The target is large ribosomal subunit protein eL31 from a Candidatus Bathyarchaeota archaeon. The binding site spans a strand near its N-terminus, a neighbouring helix rich in lysine, and the adjoining loops.

Target sequence: MSESNEILLSINLTRVKNVPVPDRREVAIRKIREKASKMFKGKNVIISNELNDYIHSNPRRILKGCLKIKAIVEEDEVLLKLP

The starting design is a 94-residue minibinder: QRRRVRGLYLIVNFLDDPDPVEVEPGDDEEVFVAVLRQLASYDARVNLMAGGQVVATLESRAADGRFRRMEVNPEADDPEAVAGAERIVAALRQ

The two are predicted to dock like this:
């Protein structure tokens, strides 16, 4: 199916706990962008509103393990969203 | 023309990052190979996994677009995964 452009990532964010609490959400977003940029070289990484809201609303949950992210890969961009 | 690879996923360790990424490109062999070709641009170790077992290990150094070392474990528990890994490695050598 067209789902061949959909890739599931599991990103470990537990090291974010080493960051001061007020900065953790922004650092988590930066780490997600960095890994996606490496996985999808040359593409513009777009974080969906739902994923962004999830990270900002759940700062303790993102520290408990890996975060699963669906990557929808297009020609010039990759959209990161919740599964 | 659309070959399938079943049960395989990736664990990616970039050498400059202690935290691995688990990647599931899905069952489409062409997509699987395309993801791996992008990873060959980095200093990385990539394990092809099936059922929690390493089926193949790929290593890349420097941004040359190719893996330097590709080893398939022919004695892994899942022979379909081994066959899929062998096809993937053969495609990457081209």
């Amino acid at each position: 199916m067209s789902e061949s452009n959909e890739i599931l990532l599991s990103i470990n964010l537990t090291r974010v706990k080493n960051v001061p609490v007020p900065d953790r959400r922004e650092v988590a977003i930066r780490k997600i962008r960095e890994k996606a940029s490496k996985m999808f070289k040359g593409k513009n990484v777009i974080i969906s509103n739902e994923l962004n809201d999830y990270i900002h609303s759940n700062p303790r949950r993102i520290l408990k393990g890996c975060l699963k992210i669906k990557a929808i890969v297009e020609e010039d961009e990759v959209l990161l969203k919740l599964p | 023309q659309r070959r399938r690879v079943r049960g395989l996923y990736l664990i990616v360790n970039f050498l400059d990052d202690p935290d691995p990424v688990e990647v599931e490109p899905g069952d489409d062999e062409e997509v699987f190979v395309a993801v791996l070709r992008q990873l060959a641009s980095y200093d990385a170790r990539v394990n092809l996994m099936a059922g929690g077992q390493v089926v193949a290990t790929l290593e890349s150094r420097a941004a040359d677009g190719r893996f330097r070392r590709m080893e398939v474990n022919p004695e892994a528990d899942d022979p379909e995964a081994v066959a899929g890994a062998e096809r993937i490695v053969a495609a990457l050598r081209q």

Nothing here has been tested at the bench, so all structures and all changes in binding are computational predictions. Each mutant is compared with the parent sequence, meaning the best design up to that point.

## Gln38 to Leu

Changing the binder's Gln38 to Leu is predicted to impair binding. In the parent sequence, this glutamine sits in the first helix and only grazes the target's Met39, Phe40 and Lys41. With leucine, the binder cannot be placed reliably on the target, so there are no new contacts to compare. A polar amide may suit this spot because it can hydrogen bond to exposed backbone, which leucine's side chain cannot do.

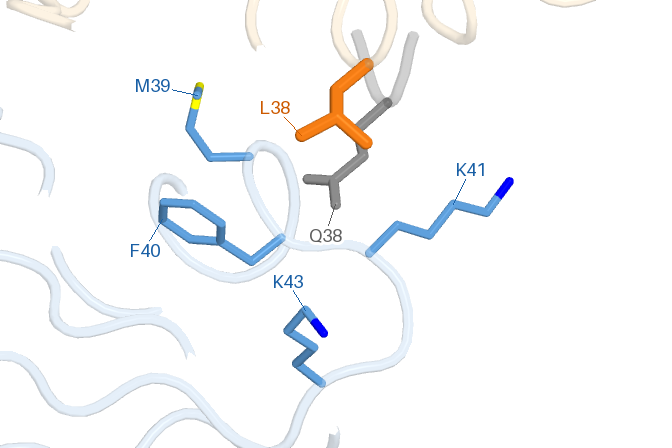
Gln38 to Leu near the target's Met39, Phe40, Lys41 and Lys43, with the old side chain in gray, the new one in orange and target residues in blue. These views use one predicted model apiece and draw its polar contacts as dashes; the discussion ignores those that don't recur across predictions.

## Leu39 to Phe

The mutant carrying Leu39 to Phe, one step along the same helix, underperforms in silico. Both side chains rest against the target's Met39, and the mutant even adds a salt bridge from the binder's Glu24 to the target's Lys68. These contacts do not explain the loss, though a rigid ring may fit here less comfortably than leucine.

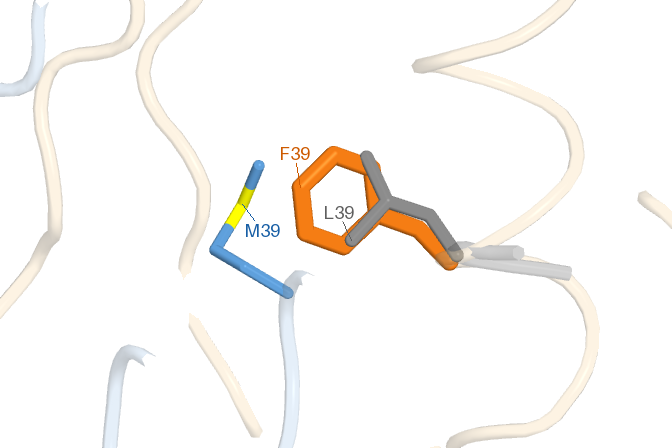
Leu39 to Phe beside the target's Met39.

## Phe14 to Leu, Asp17 to Glu and Gly84 to Arg

Together, Phe14 to Leu, Asp17 to Glu and Gly84 to Arg are expected to hurt binding badly. In the parent sequence, Phe14 on the binder's first strand leans on the target's Lys38, and Asp17 in the following loop forms a salt bridge with the target's Lys35. Gly84, in the binder's second helix, has no lasting contact with the target.

The mutant has no dependable binding mode. A smaller hydrophobic group, a longer acid or a bulky replacement for glycine could each be responsible, and this mutant cannot separate them.

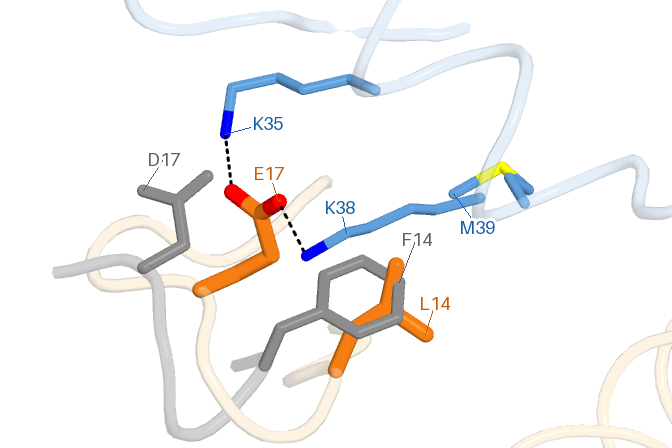
Phe14 to Leu and Asp17 to Glu, with the target's Lys35, Lys38 and Met39.

## Asp19 to Trp

Asp19 to Trp is predicted to be very harmful. This aspartate in the binder's loop lies against the target's Arg15 and forms a salt bridge with it, while its backbone hydrogen bonds to the target's Lys35. With tryptophan, the modelled complex becomes uncertain. Removing a negative charge and adding a large ring between basic residues probably disrupts an anchor point.

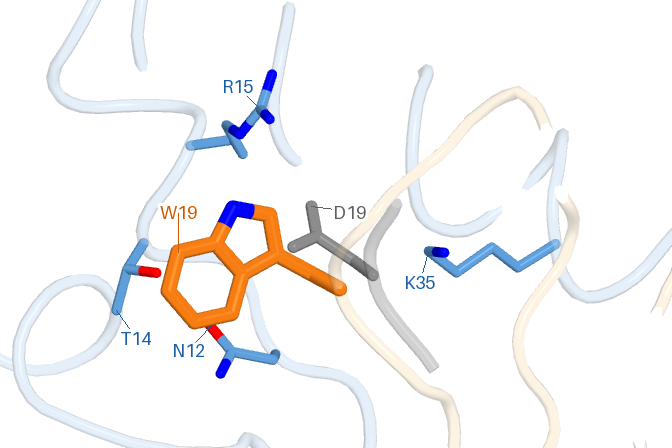
Asp19 to Trp among the target's Asn12, Thr14, Arg15 and Lys35.

## Val23 to Ala

With Val23 changed to Ala, the binder outperforms the parent sequence in silico. Valine, on the binder's second strand, presses against the target's Leu9 and Met39. Alanine only brushes those residues, along with the target's Ile7 and Leu8, but the binder's Val12 and Val21 now reach the target's Met39.

The smaller side chain may let its neighbours settle closer, so a residue's own contacts need not tell the whole story. This mutant becomes the parent sequence.

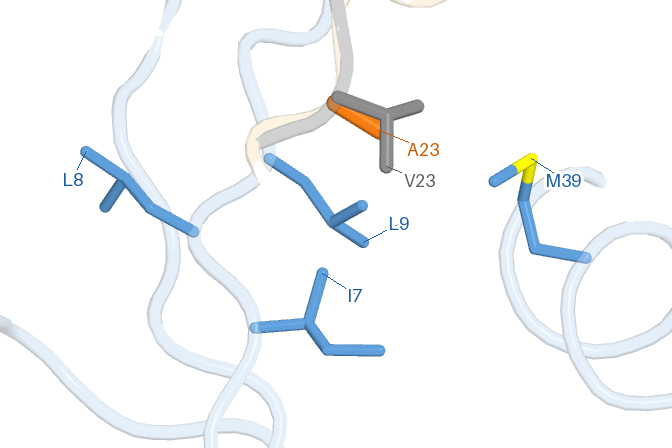
Val23 to Ala facing the target's Ile7, Leu8, Leu9 and Met39.

## Glu22 to Gln

Glu22 to Gln is predicted to be harmless, with no clear benefit. Either residue, on the binder's second strand, lies against the target's Ser10 and forms a backbone-to-backbone hydrogen bond with it. Strand pairing of this kind uses main-chain atoms, which probably explains why the charge matters so little. The parent sequence keeps Glu22.

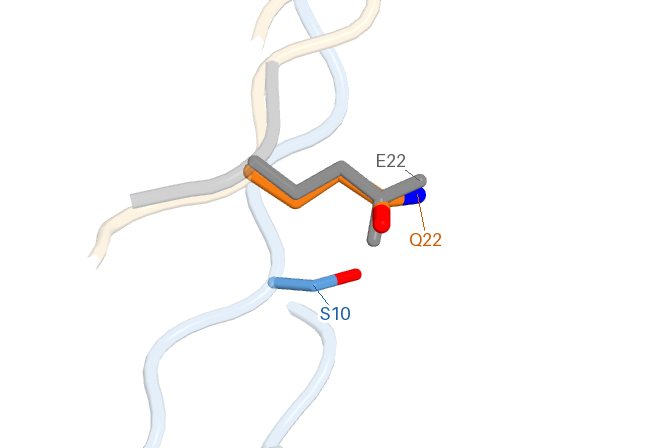
Glu22 to Gln next to the target's Ser10.

## Asp16 to Asn

Predicted binding hardly changes when the binder's Asp16 becomes Asn. The neutral amide gives up this loop residue's salt bridge with the target's Lys38, and the binder's Tyr42 also loses contact with the target's Lys41. The salt bridge appears dispensable, perhaps because water competes for both charges. The mutation is not carried forward.

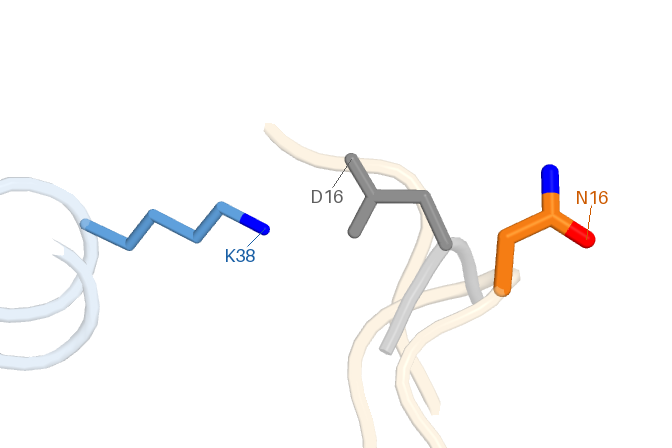
Asp16 to Asn near the target's Lys38.

## Tyr42 to Val

Replacing the binder's Tyr42 with Val is predicted to improve binding. The tyrosine, in the loop after the first helix, lies along the target's Lys38 and Lys41 and hydrogen bonds to the backbone of the target's Ser37. Valine keeps only the contact with Lys41.

The surroundings adjust as well. The binder's Ser41 trades its earlier contacts with the target's Lys41 for a hydrogen bond made through its own backbone, and the binder's Val35 meets the target's Ile7. A compact residue may allow the helix to seat better. Val42 joins the parent sequence.

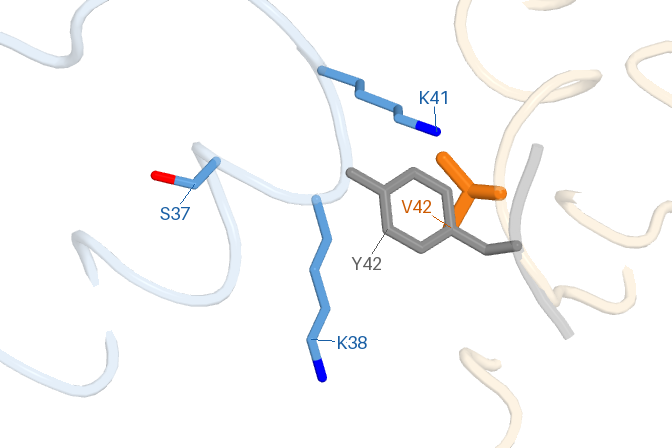
Tyr42 to Val beside the target's Ser37, Lys38 and Lys41.

## Glu22 to Gln, Asp28 to Arg and Val31 to Asp

The combination of Glu22 to Gln, Asp28 to Arg and Val31 to Asp is expected to help. The binder's Gln22 retains the backbone hydrogen bond with the target's Ser10. Its loop position 28 makes no persistent target contact before or after, and position 31, in the first helix, loses a faint touch on the target's Ser4. The binder's Val12 also leaves the target's Met39.

These contacts offer no explanation for the gain. Glu22 to Gln was neutral alone in an earlier parent sequence, but no single mutation can be credited here. All three are carried forward.

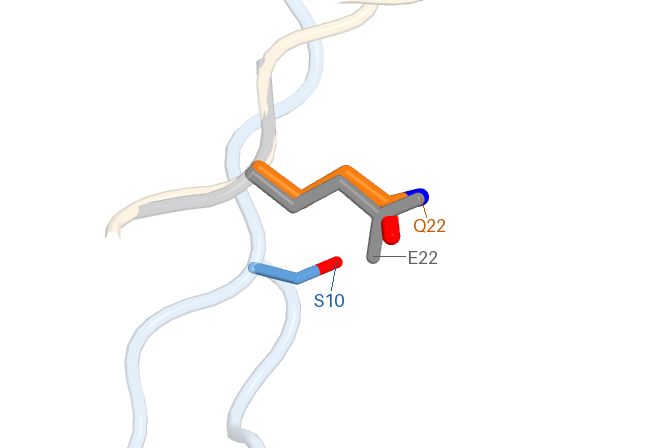
Glu22 to Gln, one of this mutant's mutations, with the target's Ser10.

## Asp31 to Gln

Asp31 to Gln neither outperforms nor underperforms the new parent sequence in silico. The binder's aspartate stays clear of the target, while the longer glutamine just reaches the target's Ser2, Glu3 and Ser4. Glancing contacts with a chain end seem to add little, and a negative charge does not appear necessary here. Asp31 stays.

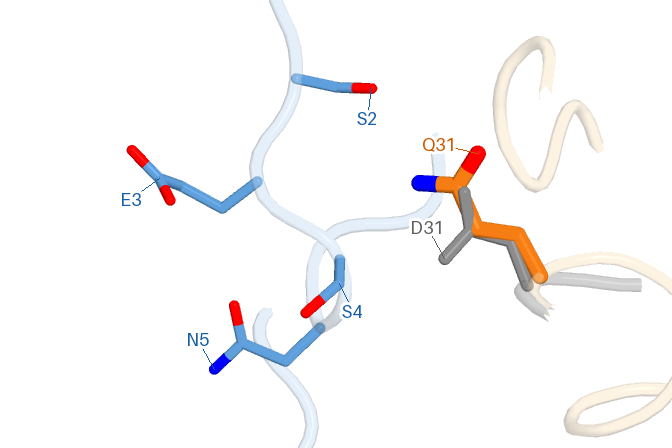
Asp31 to Gln near the target's Ser2, Glu3, Ser4 and Asn5.

## Val42 to Phe

Mutating the binder's Val42 to Phe is predicted to impair binding severely. Phenylalanine still meets the target's Lys41, but the binder's Ser41 loses its backbone hydrogen bond to that lysine, and the binder's Gln38 comes away from the target's Phe40.

Valine has now fared better than both tyrosine and phenylalanine. This suggests that an aromatic ring here keeps the end of the helix from sitting in its best position.

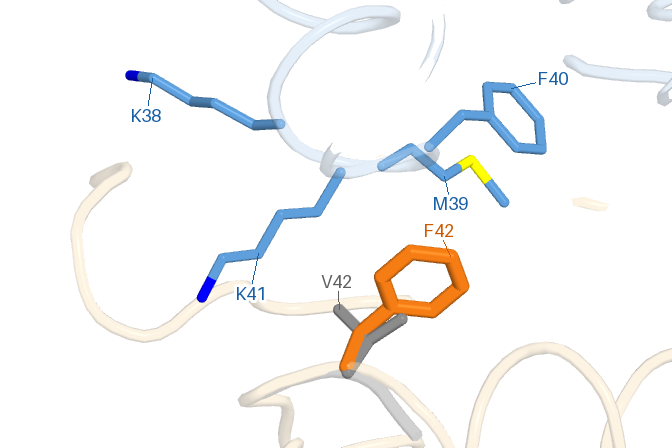
Val42 to Phe with the target's Lys38, Met39, Phe40 and Lys41, the old binder laid onto the new pose.

## Ala23 to Tyr

The Ala23 to Tyr mutant underperforms by a wide margin in silico. The binder's alanine lightly touches the target's Ile7, Leu8, Leu9 and Met39, whereas with tyrosine no trustworthy complex emerges. The likely cause is crowding, since a large ring would have to fit where the binder's strand runs close to the target.

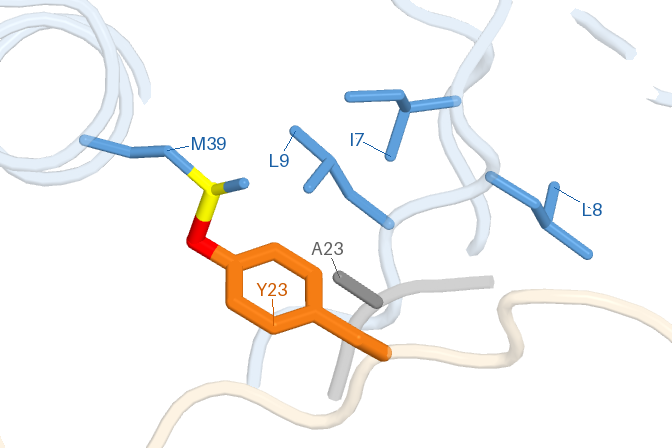
Ala23 to Tyr against the target's Ile7, Leu8, Leu9 and Met39.

## Ala23 to Val

Reverting the binder's Ala23 to Val is predicted to be harmless, but no more than that. Valine restores the firmer contact with the target's Leu9 and Met39. Alanine's earlier advantage does not reappear, so it may depend on the rest of the sequence, which has since changed. The position seems to accept either small side chain, and the parent sequence keeps alanine.

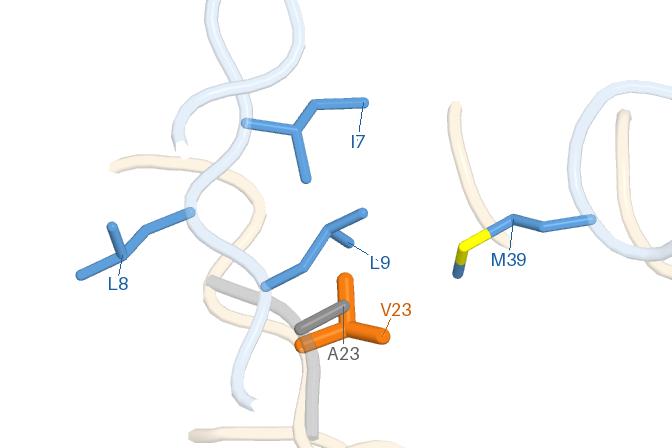
Ala23 to Val with the target's Ile7, Leu8, Leu9 and Met39.

## Asp19 to Glu, Ala34 to Ser and Leu39 to Phe

Combining Asp19 to Glu, Ala34 to Ser and Leu39 to Phe is expected to hurt considerably. The binder's Glu19 preserves the aspartate's contacts and adds salt bridges to the target's Lys31 and Lys35. In the binder's first helix, Ser34 loses alanine's slight contact with the target's Asn5, and Phe39 rests on the target's Met39 as leucine does. Elsewhere, the binder's Val21 gains contact with Met39, while its Gln38 loses a hydrogen bond to the backbone of the target's Lys41.

Leu39 to Phe was unfavourable alone and may contribute, but the blame cannot be divided. Extra salt bridges do not guarantee better predicted binding.

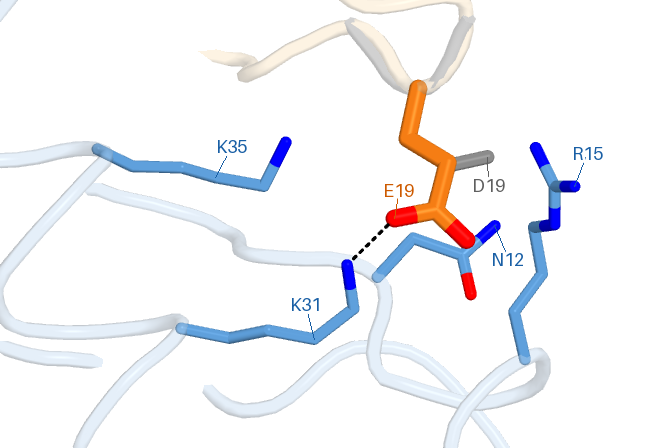
Asp19 to Glu among the target's Asn12, Arg15, Lys31 and Lys35.

## Leu15 to Ile

Leu15 to Ile is expected neither to help nor to hurt. In this binder loop position, neither isomer keeps in contact with the target. The neighbouring Asp16 loses its salt bridge with the target's Lys38, again suggesting that this pairing is optional. Leu15 is retained.

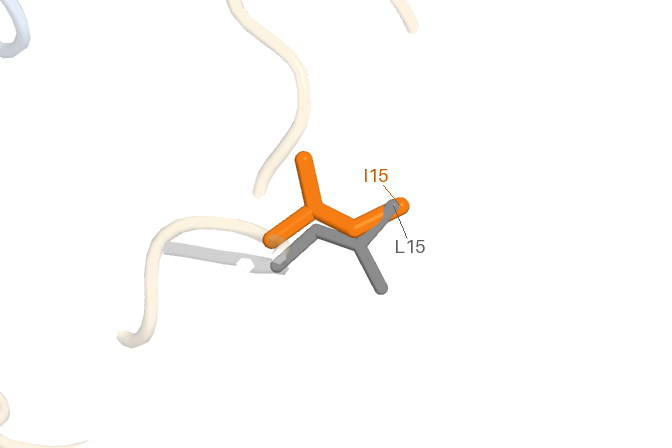
Leu15 to Ile, with no target residue close enough to be drawn.

## Val21 to Arg

Val21 to Arg is predicted to be strongly harmful. The valine, on the binder's second strand, nestles against the target's Leu9 and Lys35. With arginine, the binder finds no convincing placement. A long, positively charged side chain probably suits neither the hydrophobic leucine nor the like-charged lysine.

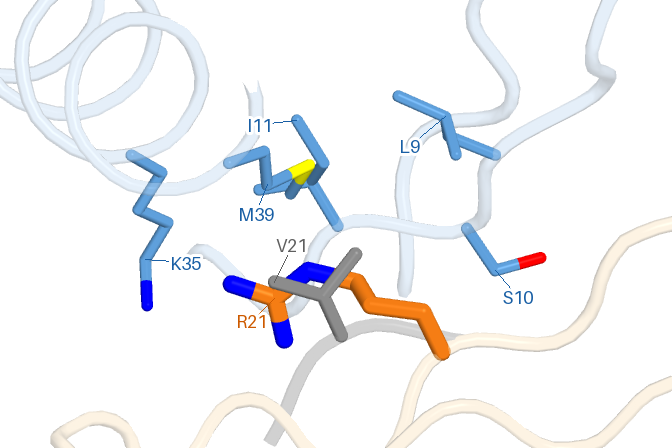
Val21 to Arg near the target's Leu9, Ser10, Ile11, Lys35 and Met39.

## What the target wants from a binder

The best design overall carries Glu22 to Gln, Val23 to Ala, Asp28 to Arg, Val31 to Asp and Tyr42 to Val. It far outperforms the starting design in silico, and its interface is modelled with confidence.

Final sequence: QRRRVRGLYLIVNFLDDPDPVQAEPGDREEDFVAVLRQLASVDARVNLMAGGQVVATLESRAADGRFRRMEVNPEADDPEAVAGAERIVAALRQ

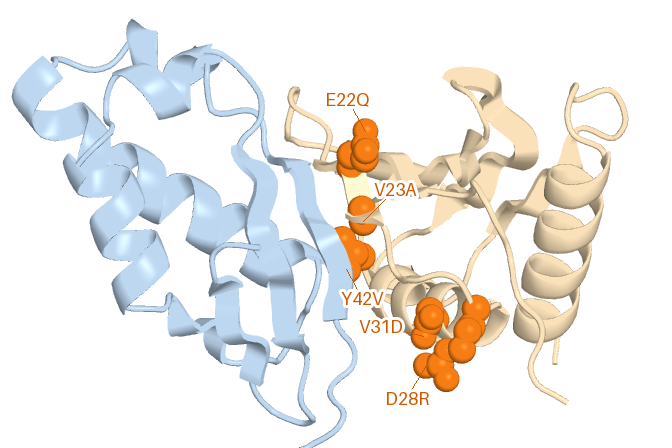
The whole final complex, with the target in pale blue, the binder in pale orange and the side chains that differ from the start as orange spheres.

The predictions favour a binder strand that pairs with the target's, through the backbones of Gln22 and Glu24 against the target's Ser10 and Leu8. Along that strand, they favour a compact hydrophobic residue at binder position 21 and a small one, alanine or valine, at 23.

They also favour an acidic loop facing the target's basic helix. The binder's Asp19 pairs with the target's Arg15, with Pro18 alongside, and its Asp17 pairs with the target's Lys35 and Lys38, while the charge on Asp16 appears optional. Nearby, the binder's Phe14 covers the target's Lys38 and Met39, although neither it nor Asp17 is tested alone.

In and just after the binder's first helix, the modelled interface has Val35 on the target's Ile7 and Leu39 on the target's Met39. The binder's polar Gln38 and the backbone of its Ser41 hydrogen bond to the target's Lys41, with a small Val42 beside them. The predictions argue against aromatic rings at binder positions 19, 23, 39 and 42, arginine at 21 and leucine at 38.